A phenylalanine on a loop of Celeribacter acetaldehyde dehydrogenase offers its ring to a 123-residue nanobody, whose framework and binding loops gather around it. None of the nanobodies here has been made or assayed; their structures and binding effects are all predictions.

Target sequence: MPLDRVTMTDAARALLAEIVAEYGPVMFVQSGGCCDGSSPMCFKEGDYMIGARDIKLGEVEGAPVWISESLFEIWKHSQMILDAGPGNGAGFSLDTGRGACFLSRARVFTDEEWAEFEPTEA

Starting nanobody: EVQLVESGGGLVQPGGSLTLSCAASGFTVSDYDMAWYRQAPGKKRELVAYIFDFGGIIYMDSVKGRFTISRDNAKNSVYLQMNSLRAEDTAVYYCAKVKSGWPSDDESYVEYWGQGTLVTVSS

Co-folded model of the target and the binder:
Amino acid sequence: MPLDRVTMTDAARALLAEIVAEYGPVMFVQSGGCCDGSSPMCFKEGDYMIGARDIKLGEVEGAPVWISESLFEIWKHSQMILDAGPGNGAGFSLDTGRGACFLSRARVFTDEEWAEFEPTEA
Amino acid sequence: EVQLVESGGGLVQPGGSLTLSCAASGFTVSDYDMAWYRQAPGKKRELVAYIFDFGGIIYMDSVKGRFTISRDNAKNSVYLQMNSLRAEDTAVYYCAKVKSGWPSDDESYVEYWGQGTLVTVSS
């Protein structure tokens, strides 16, 4: 069974369900932050123009999660766990002004888990 | 000293095209989020297009498919290609350098503004 690079907590599922009910299908973009506690952005599907160097990290509840190549080099040894907590999200993200916001948590893969990704770089 | 110098505005007929340029000095454009804003007479200044330091792009809904933001790191410049122009696109267009930090469409996060360039779309 392939190991997921991105997963989601129940708190984040609940927030996502509220946003999807209001706005329809969404997408996530990890735009900054190298590690635990950074904030992903949540957009309506299609509102963020995916760049040539963006990598699809995975999907959560049908929503794709994108990350830049440069951030992937930092995140590649860690599972991204989309969480939600108290916050007053700002900016472009659909979680803005809701009293809760999405958070990216990092869990470093174990040696056994990392081995399953079988790096293909020459 | 940071400077942003816009150019390329002018009078154009509906359906026409213009390219706006923003020449930046005092910083490297690829290290920061950059944006174009516009302000029509009697209206609040609003985001038009936003380019993230990592290359991702967001447009306001009314300009999607018509406007394209880009940057040229060799020339340290940001551009806005505006096609299929409409009367409602008439405004002063501003280049913006966004503060380091969380990206936002809130103009309070803009660190530096250009002087603006006027675009008039009229018959």

Numbering runs sequentially along each chain, without an antibody scheme. That phenylalanine is the target's F92, initially surrounded by the binder's framework L47, CDR2 residues Y50, F52 and I58, and CDR3 residues P103 and D105. CDR2 also lies against target M41, F43, Y48 and M49, while framework K64 forms a salt bridge with target D47. Every swap is in the binder, and each mutant is built on the running best and compared with it.

I57L/D105W leaves predicted binding about the same, so the starting design remains the running best. Leucine keeps the backbone hydrogen bond to target M49 but loses isoleucine's packing against it. Tryptophan at 105 rests on target F92, as the aspartate does.

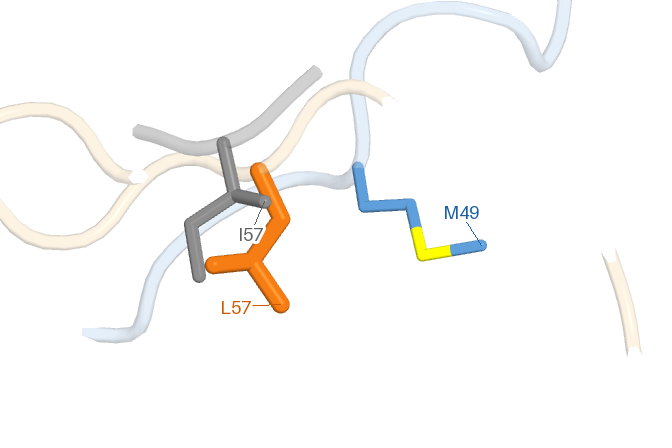
I57L beside target M49, with the old side chain gray, the new one orange and target residues blue. Dashes in these pictures mark polar contacts in a single prediction; the text counts only contacts that most of the models share.

With F52Y/S104A, the modelled interaction gets weaker. Binder F52 normally sits among target M41, Y48 and F92, whereas S104 only grazes the target. The mutant cannot be placed reliably. A hydroxyl may be unwelcome in that greasy patch, but the two swaps are not separated.

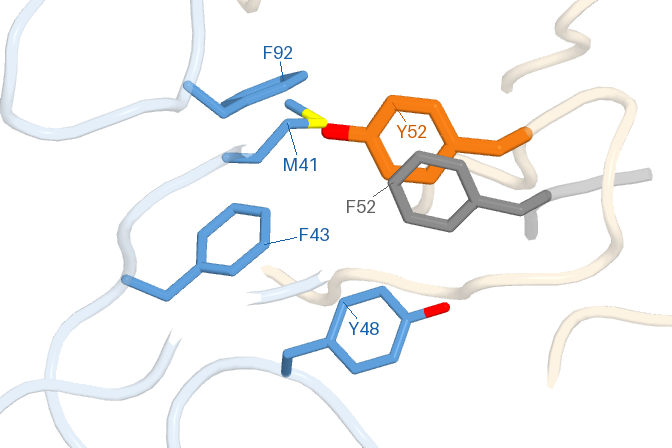
F52Y among target M41, F43, Y48 and F92.

S30D/I57M is predicted to boost binding and becomes the running best. Position 30, in CDR1, has no lasting contact before or after. Methionine keeps both the backbone bond and the packing with target M49, and binder F54 gains contact with target D54. A flexible side chain may fit better at 57, though the contacts offer no clear explanation.

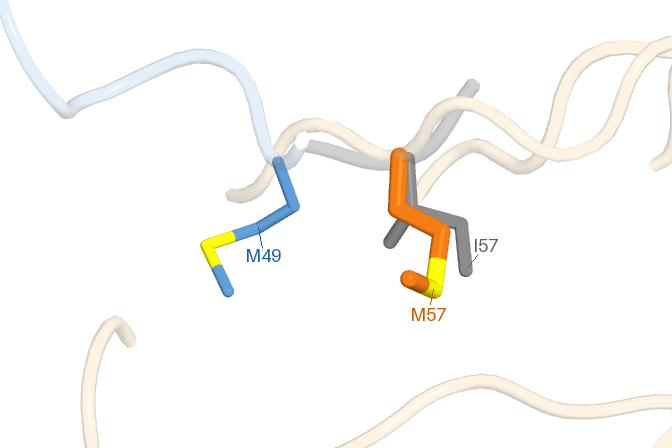
I57M next to target M49.

I58G makes the modelled interaction much weaker. Isoleucine spans target F43, D47 and F92, and with glycine no dependable binding arrangement emerges. This lone swap shows that position 58 matters, probably because its side chain fills the space between the target's aromatic rings.

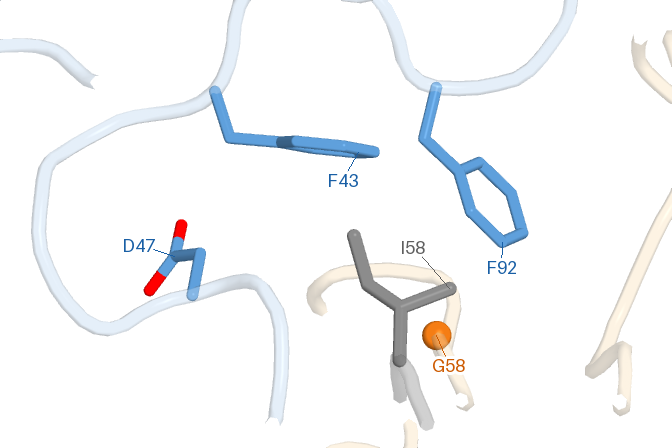
I58G with target F43, D47 and F92.

F52Y/P103I is predicted to diminish binding sharply. In the running best, F52 touches target M41 and Y48, while P103 lies on target F92 and shares a backbone hydrogen bond with it. The mutant's placement is uncertain. Losing proline's rigidity could loosen CDR3, adding to any cost of tyrosine at 52.

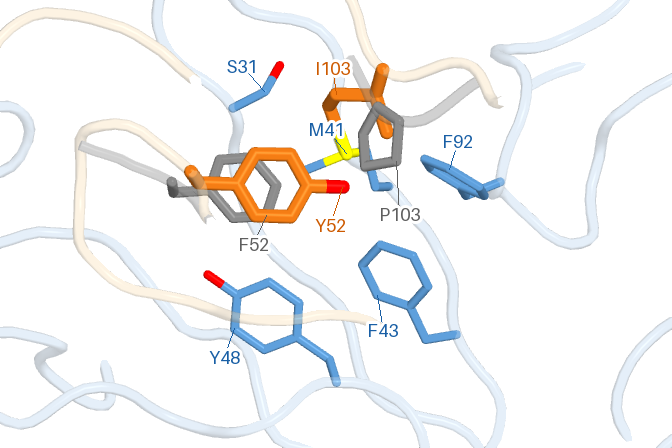
P103I and F52Y with target S31, M41, F43, Y48 and F92.

For G56E/G101S, the modelled interaction gets far weaker. G56 in CDR2 skims target Y48, M49, G51 and D54, and G101 in CDR3 skims target S31 and M41. No convincing complex results. Glycine can mark a spot with no room for a side chain, or an unusual backbone turn, and either could apply here.

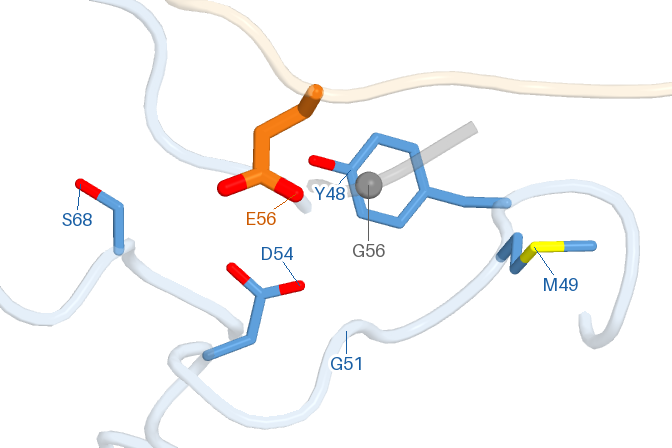
G56E near target Y48, M49, G51, D54 and S68.

M57I/W102R diminishes predicted binding. Isoleucine preserves the contacts with target M49, so the visible change is in CDR3. W102 covers target S31, S39, M41, A90 and S93 and hydrogen bonds to the A90 backbone, whereas arginine retains only packing on A90. The broad ring is probably missed, although reverting position 57 may contribute.

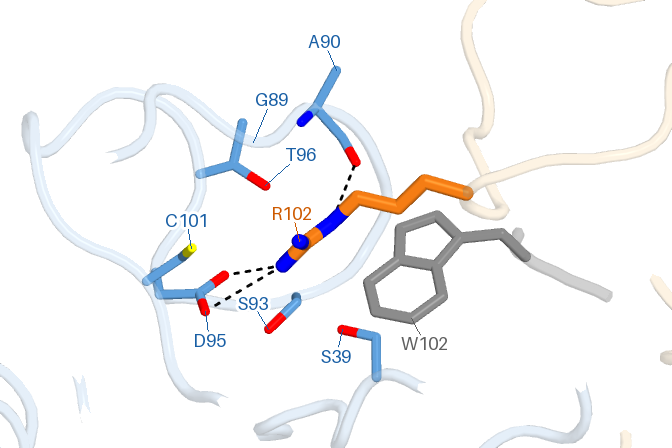
W102R with target residues including S39, A90 and S93.

I58Y/D105V weakens the modelled interaction. Tyrosine meets the same target residues as isoleucine, F43, D47 and F92, and valine turns a glancing contact with F92 into packing. Binder W102, however, loses target S39. Added hydrophobic bulk around F92 may disturb the fit nearby.

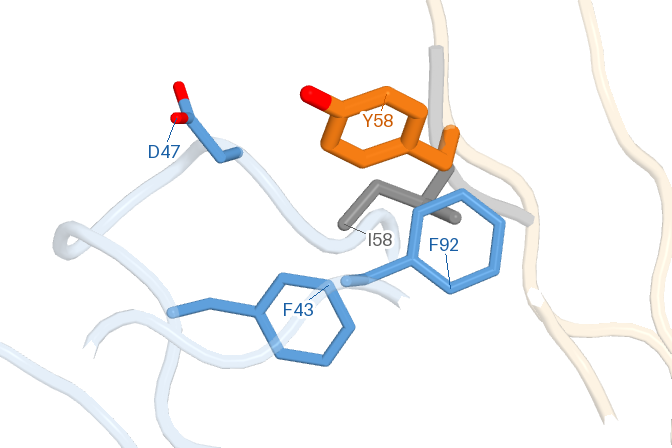
I58Y against target F43, D47 and F92.

With Y32N/F54Y, the modelled interaction gets stronger, and both swaps join the running best. CDR1 position 32 has no persistent contact either way. Y54 keeps phenylalanine's packing on target D54 and S68 and adds packing and a backbone hydrogen bond with target R53. Binder D30, carried forward earlier, now forms a salt bridge with that arginine.

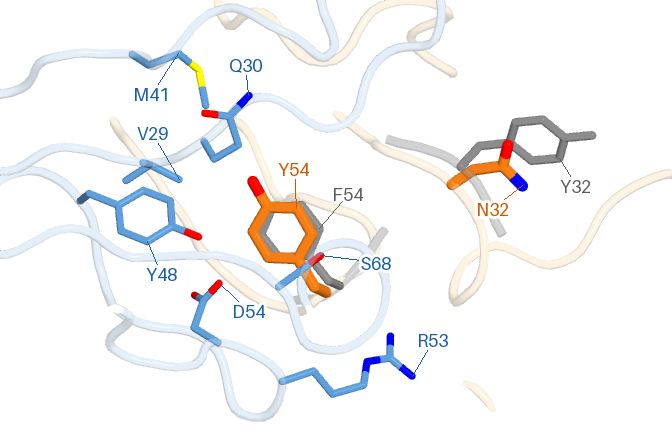
F54Y and Y32N with target residues including Y48, R53, D54 and S68.

W102H/P103L is predicted to diminish binding greatly. Histidine holds none of tryptophan's contacts with target S31, S39, P40, M41, A90 and S93. Leucine keeps the backbone bond to target F92 but packs against M41 instead, and binder Y54 loses its bond to target R53. The smaller ring at 102 plausibly leaves a gap, though both swaps may matter.

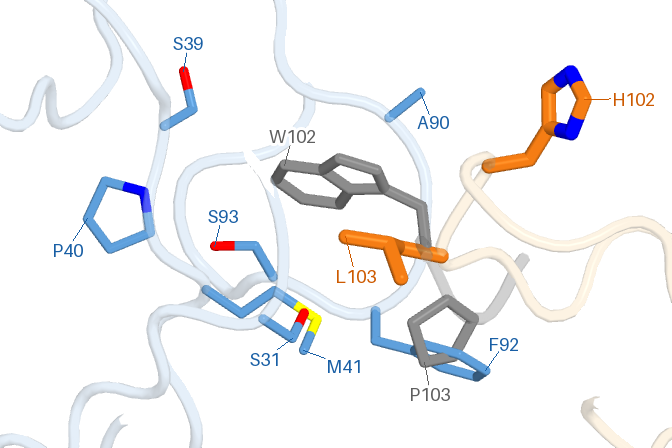
W102H and P103L with target S31, S39, P40, M41, A90, F92 and S93.

Y54F makes the modelled interaction weaker. Without its hydroxyl, the ring leaves target R53 and D54 for V29, S31 and Y48, keeping S68, and the backbone bond to R53 disappears. This reversal isolates a benefit of tyrosine. Since the lost bond joins two backbones, the hydroxyl presumably helps indirectly, by positioning the residue.

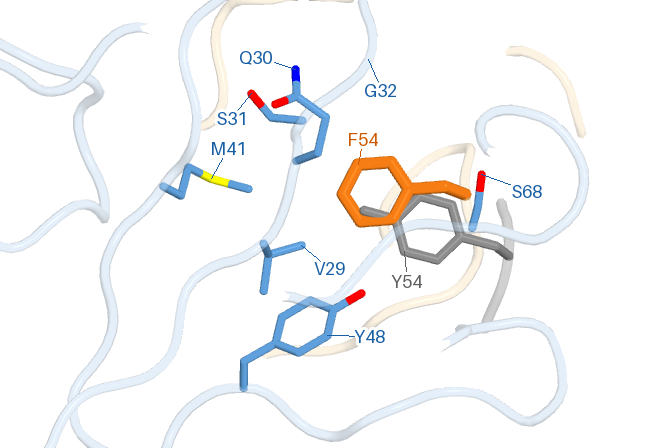
Y54F with target residues including V29, S31, Y48 and S68.

G56K/S100R greatly diminishes predicted binding. G56 normally brushes the target loop from Y48 to G51, and S100 in CDR3 just reaches target D36. Arginine might seem suited to that aspartate, yet the mutant has no reliable placement. Both charges have now fared badly at 56, which suggests crowding, although each came with another swap.

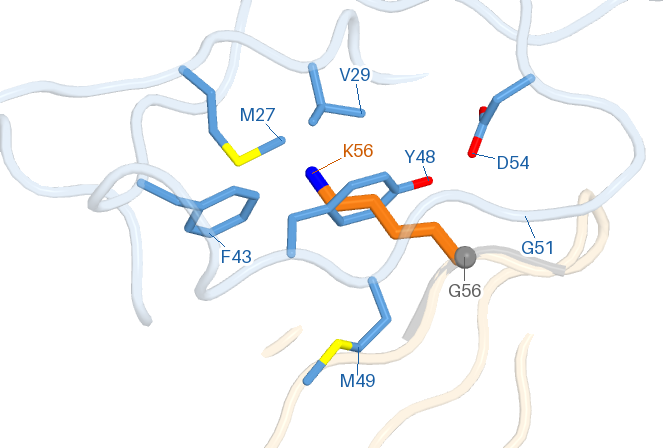
G56K laid onto the earlier design's pose, near target Y48, M49, G51 and D54.

Under M57F/P103H, the modelled interaction gets much weaker. Phenylalanine maintains the contacts with target M49, but histidine abandons target F92, packing against S31 and M41 and hydrogen bonding to S31. The nanobody shifts, and its Y54 loses the bond to target R53. The new contacts apparently cannot repay the disruption.

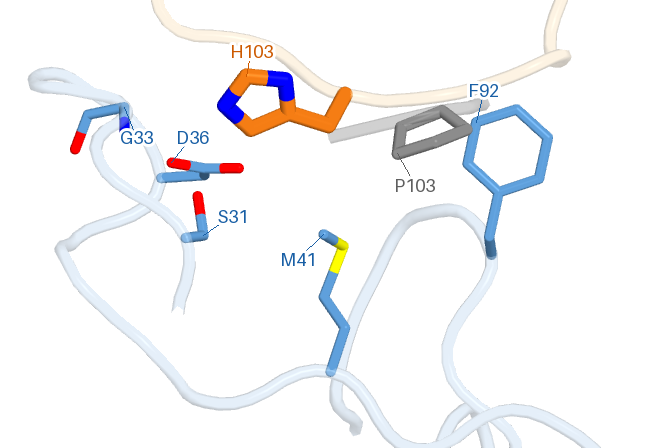
P103H with target S31, G33, D36, M41 and F92.

F52M/G101Y is predicted to diminish binding steeply. Methionine still reaches target M41 and Y48, while tyrosine at 101 loses even glycine's light contacts. Elsewhere, binder Y54 loses its bond to target R53, and binder I58 leaves target D47. The damage may therefore reflect a change in fit across the interface.

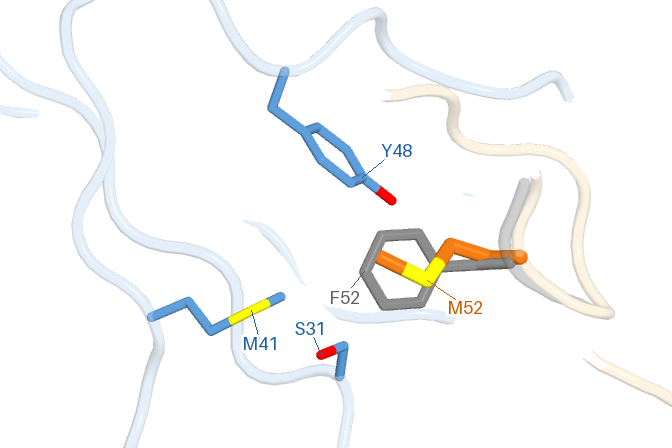
F52M beside target S31, M41 and Y48.

F52V/M57I leaves the modelled interaction far weaker. Valine loses target M41 and scarcely reaches Y48, and isoleucine keeps only the backbone bond to target M49. Binder Y54 also gives up its bond to target R53 and its packing on D54. These shorter, branched side chains seem unable to span the same distance.

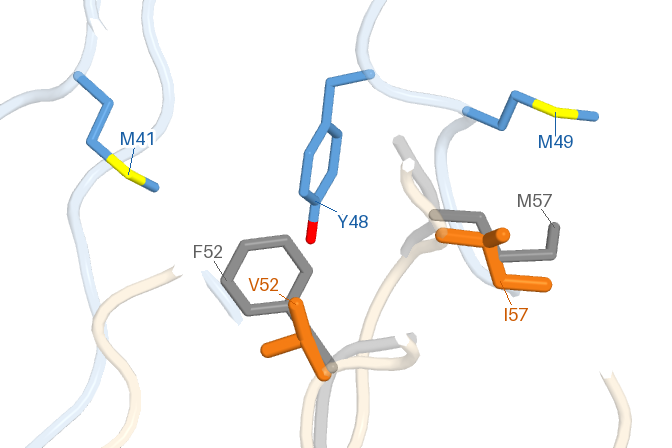
M57I and F52V with target M41, Y48 and M49.

Y54L sharply diminishes predicted binding. Of tyrosine's target partners, R53, D54 and S68, leucine retains only S68, and binder W102 loses target S31. A side chain with neither a flat ring nor a polar group appears poorly matched to this charged edge of the site.

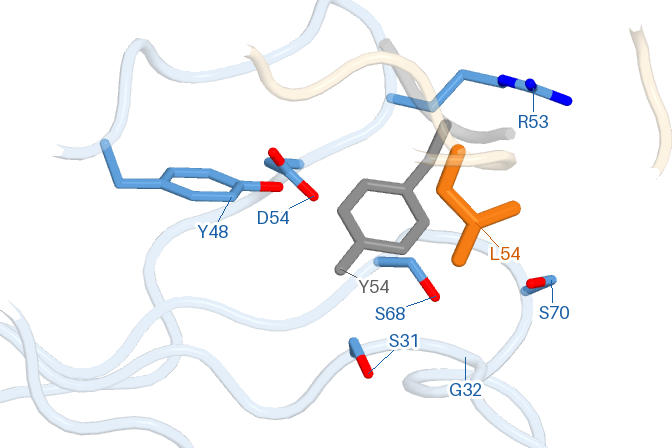
Y54L with target residues including R53, D54 and S68.

Y54H is predicted to boost binding and is carried into the running best. Histidine preserves the backbone bond to target R53 and the packing on R53 and S68, and it replaces packing on target D54 with a hydrogen bond. A compact polar ring seems to suit this spot, consistent with tyrosine outperforming phenylalanine and leucine.

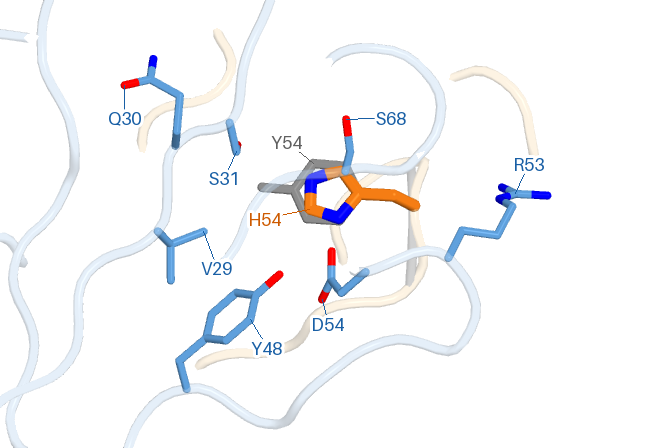
Y54H with target residues including Y48, R53, D54 and S68.

With M57G/P103A, the modelled interaction gets weaker, and the running best stands. Glycine keeps the backbone bond to target M49 but loses the packing. Alanine reproduces proline's contacts with target M41 and F92, while binder I58 and W102 lose target D47 and S39, respectively. Lost packing and floppier loops are both plausible causes.

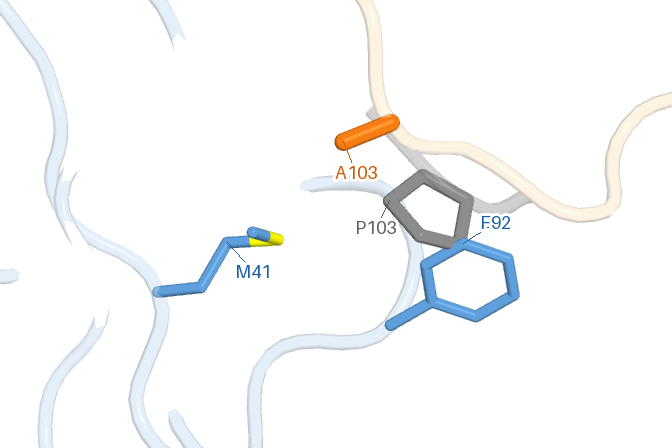
P103A against target M41 and F92.

The best design overall is S30D/Y32N/F54H/I57M. Its interface is modelled with confidence, and its predicted binding is far stronger than that of the starting nanobody.

Final sequence: EVQLVESGGGLVQPGGSLTLSCAASGFTVDDNDMAWYRQAPGKKRELVAYIFDHGGMIYMDSVKGRFTISRDNAKNSVYLQMNSLRAEDTAVYYCAKVKSGWPSDDESYVEYWGQGTLVTVSS

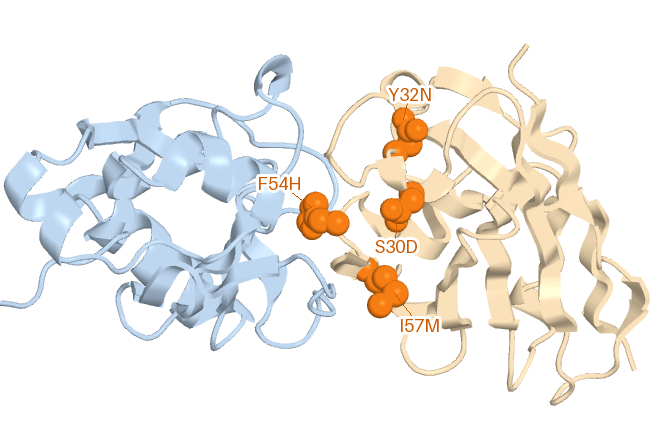
The final complex, with the target pale blue, the binder pale orange and side chains that differ from the start as orange spheres.

For this target, the predictions favor a hydrophobic center with a polar rim. At the center, the binder's I58 fits against target F43 and F92, and its F52 against target M41 and Y48. In CDR3, a broad tryptophan at 102 covers target S39, P40, M41 and A90, and proline at 103 holds target F92. Position 57 bonds to target M49 through its backbone, with methionine the apparent preference for packing. Of these positions, only 58 is tested alone, so the other preferences are less certain.

At the rim, the predictions favor a polar ring at binder position 54, histidine above all, facing target R53 and D54. Salt bridges from binder D30 to target R53 and from binder K64 to target D47 complete the edge. The models disfavor a nonpolar residue at 54 and removal of the side chain at 58. On the evidence of paired swaps, they also argue against replacing F52, W102 or P103, or adding side chains at G56 and G101.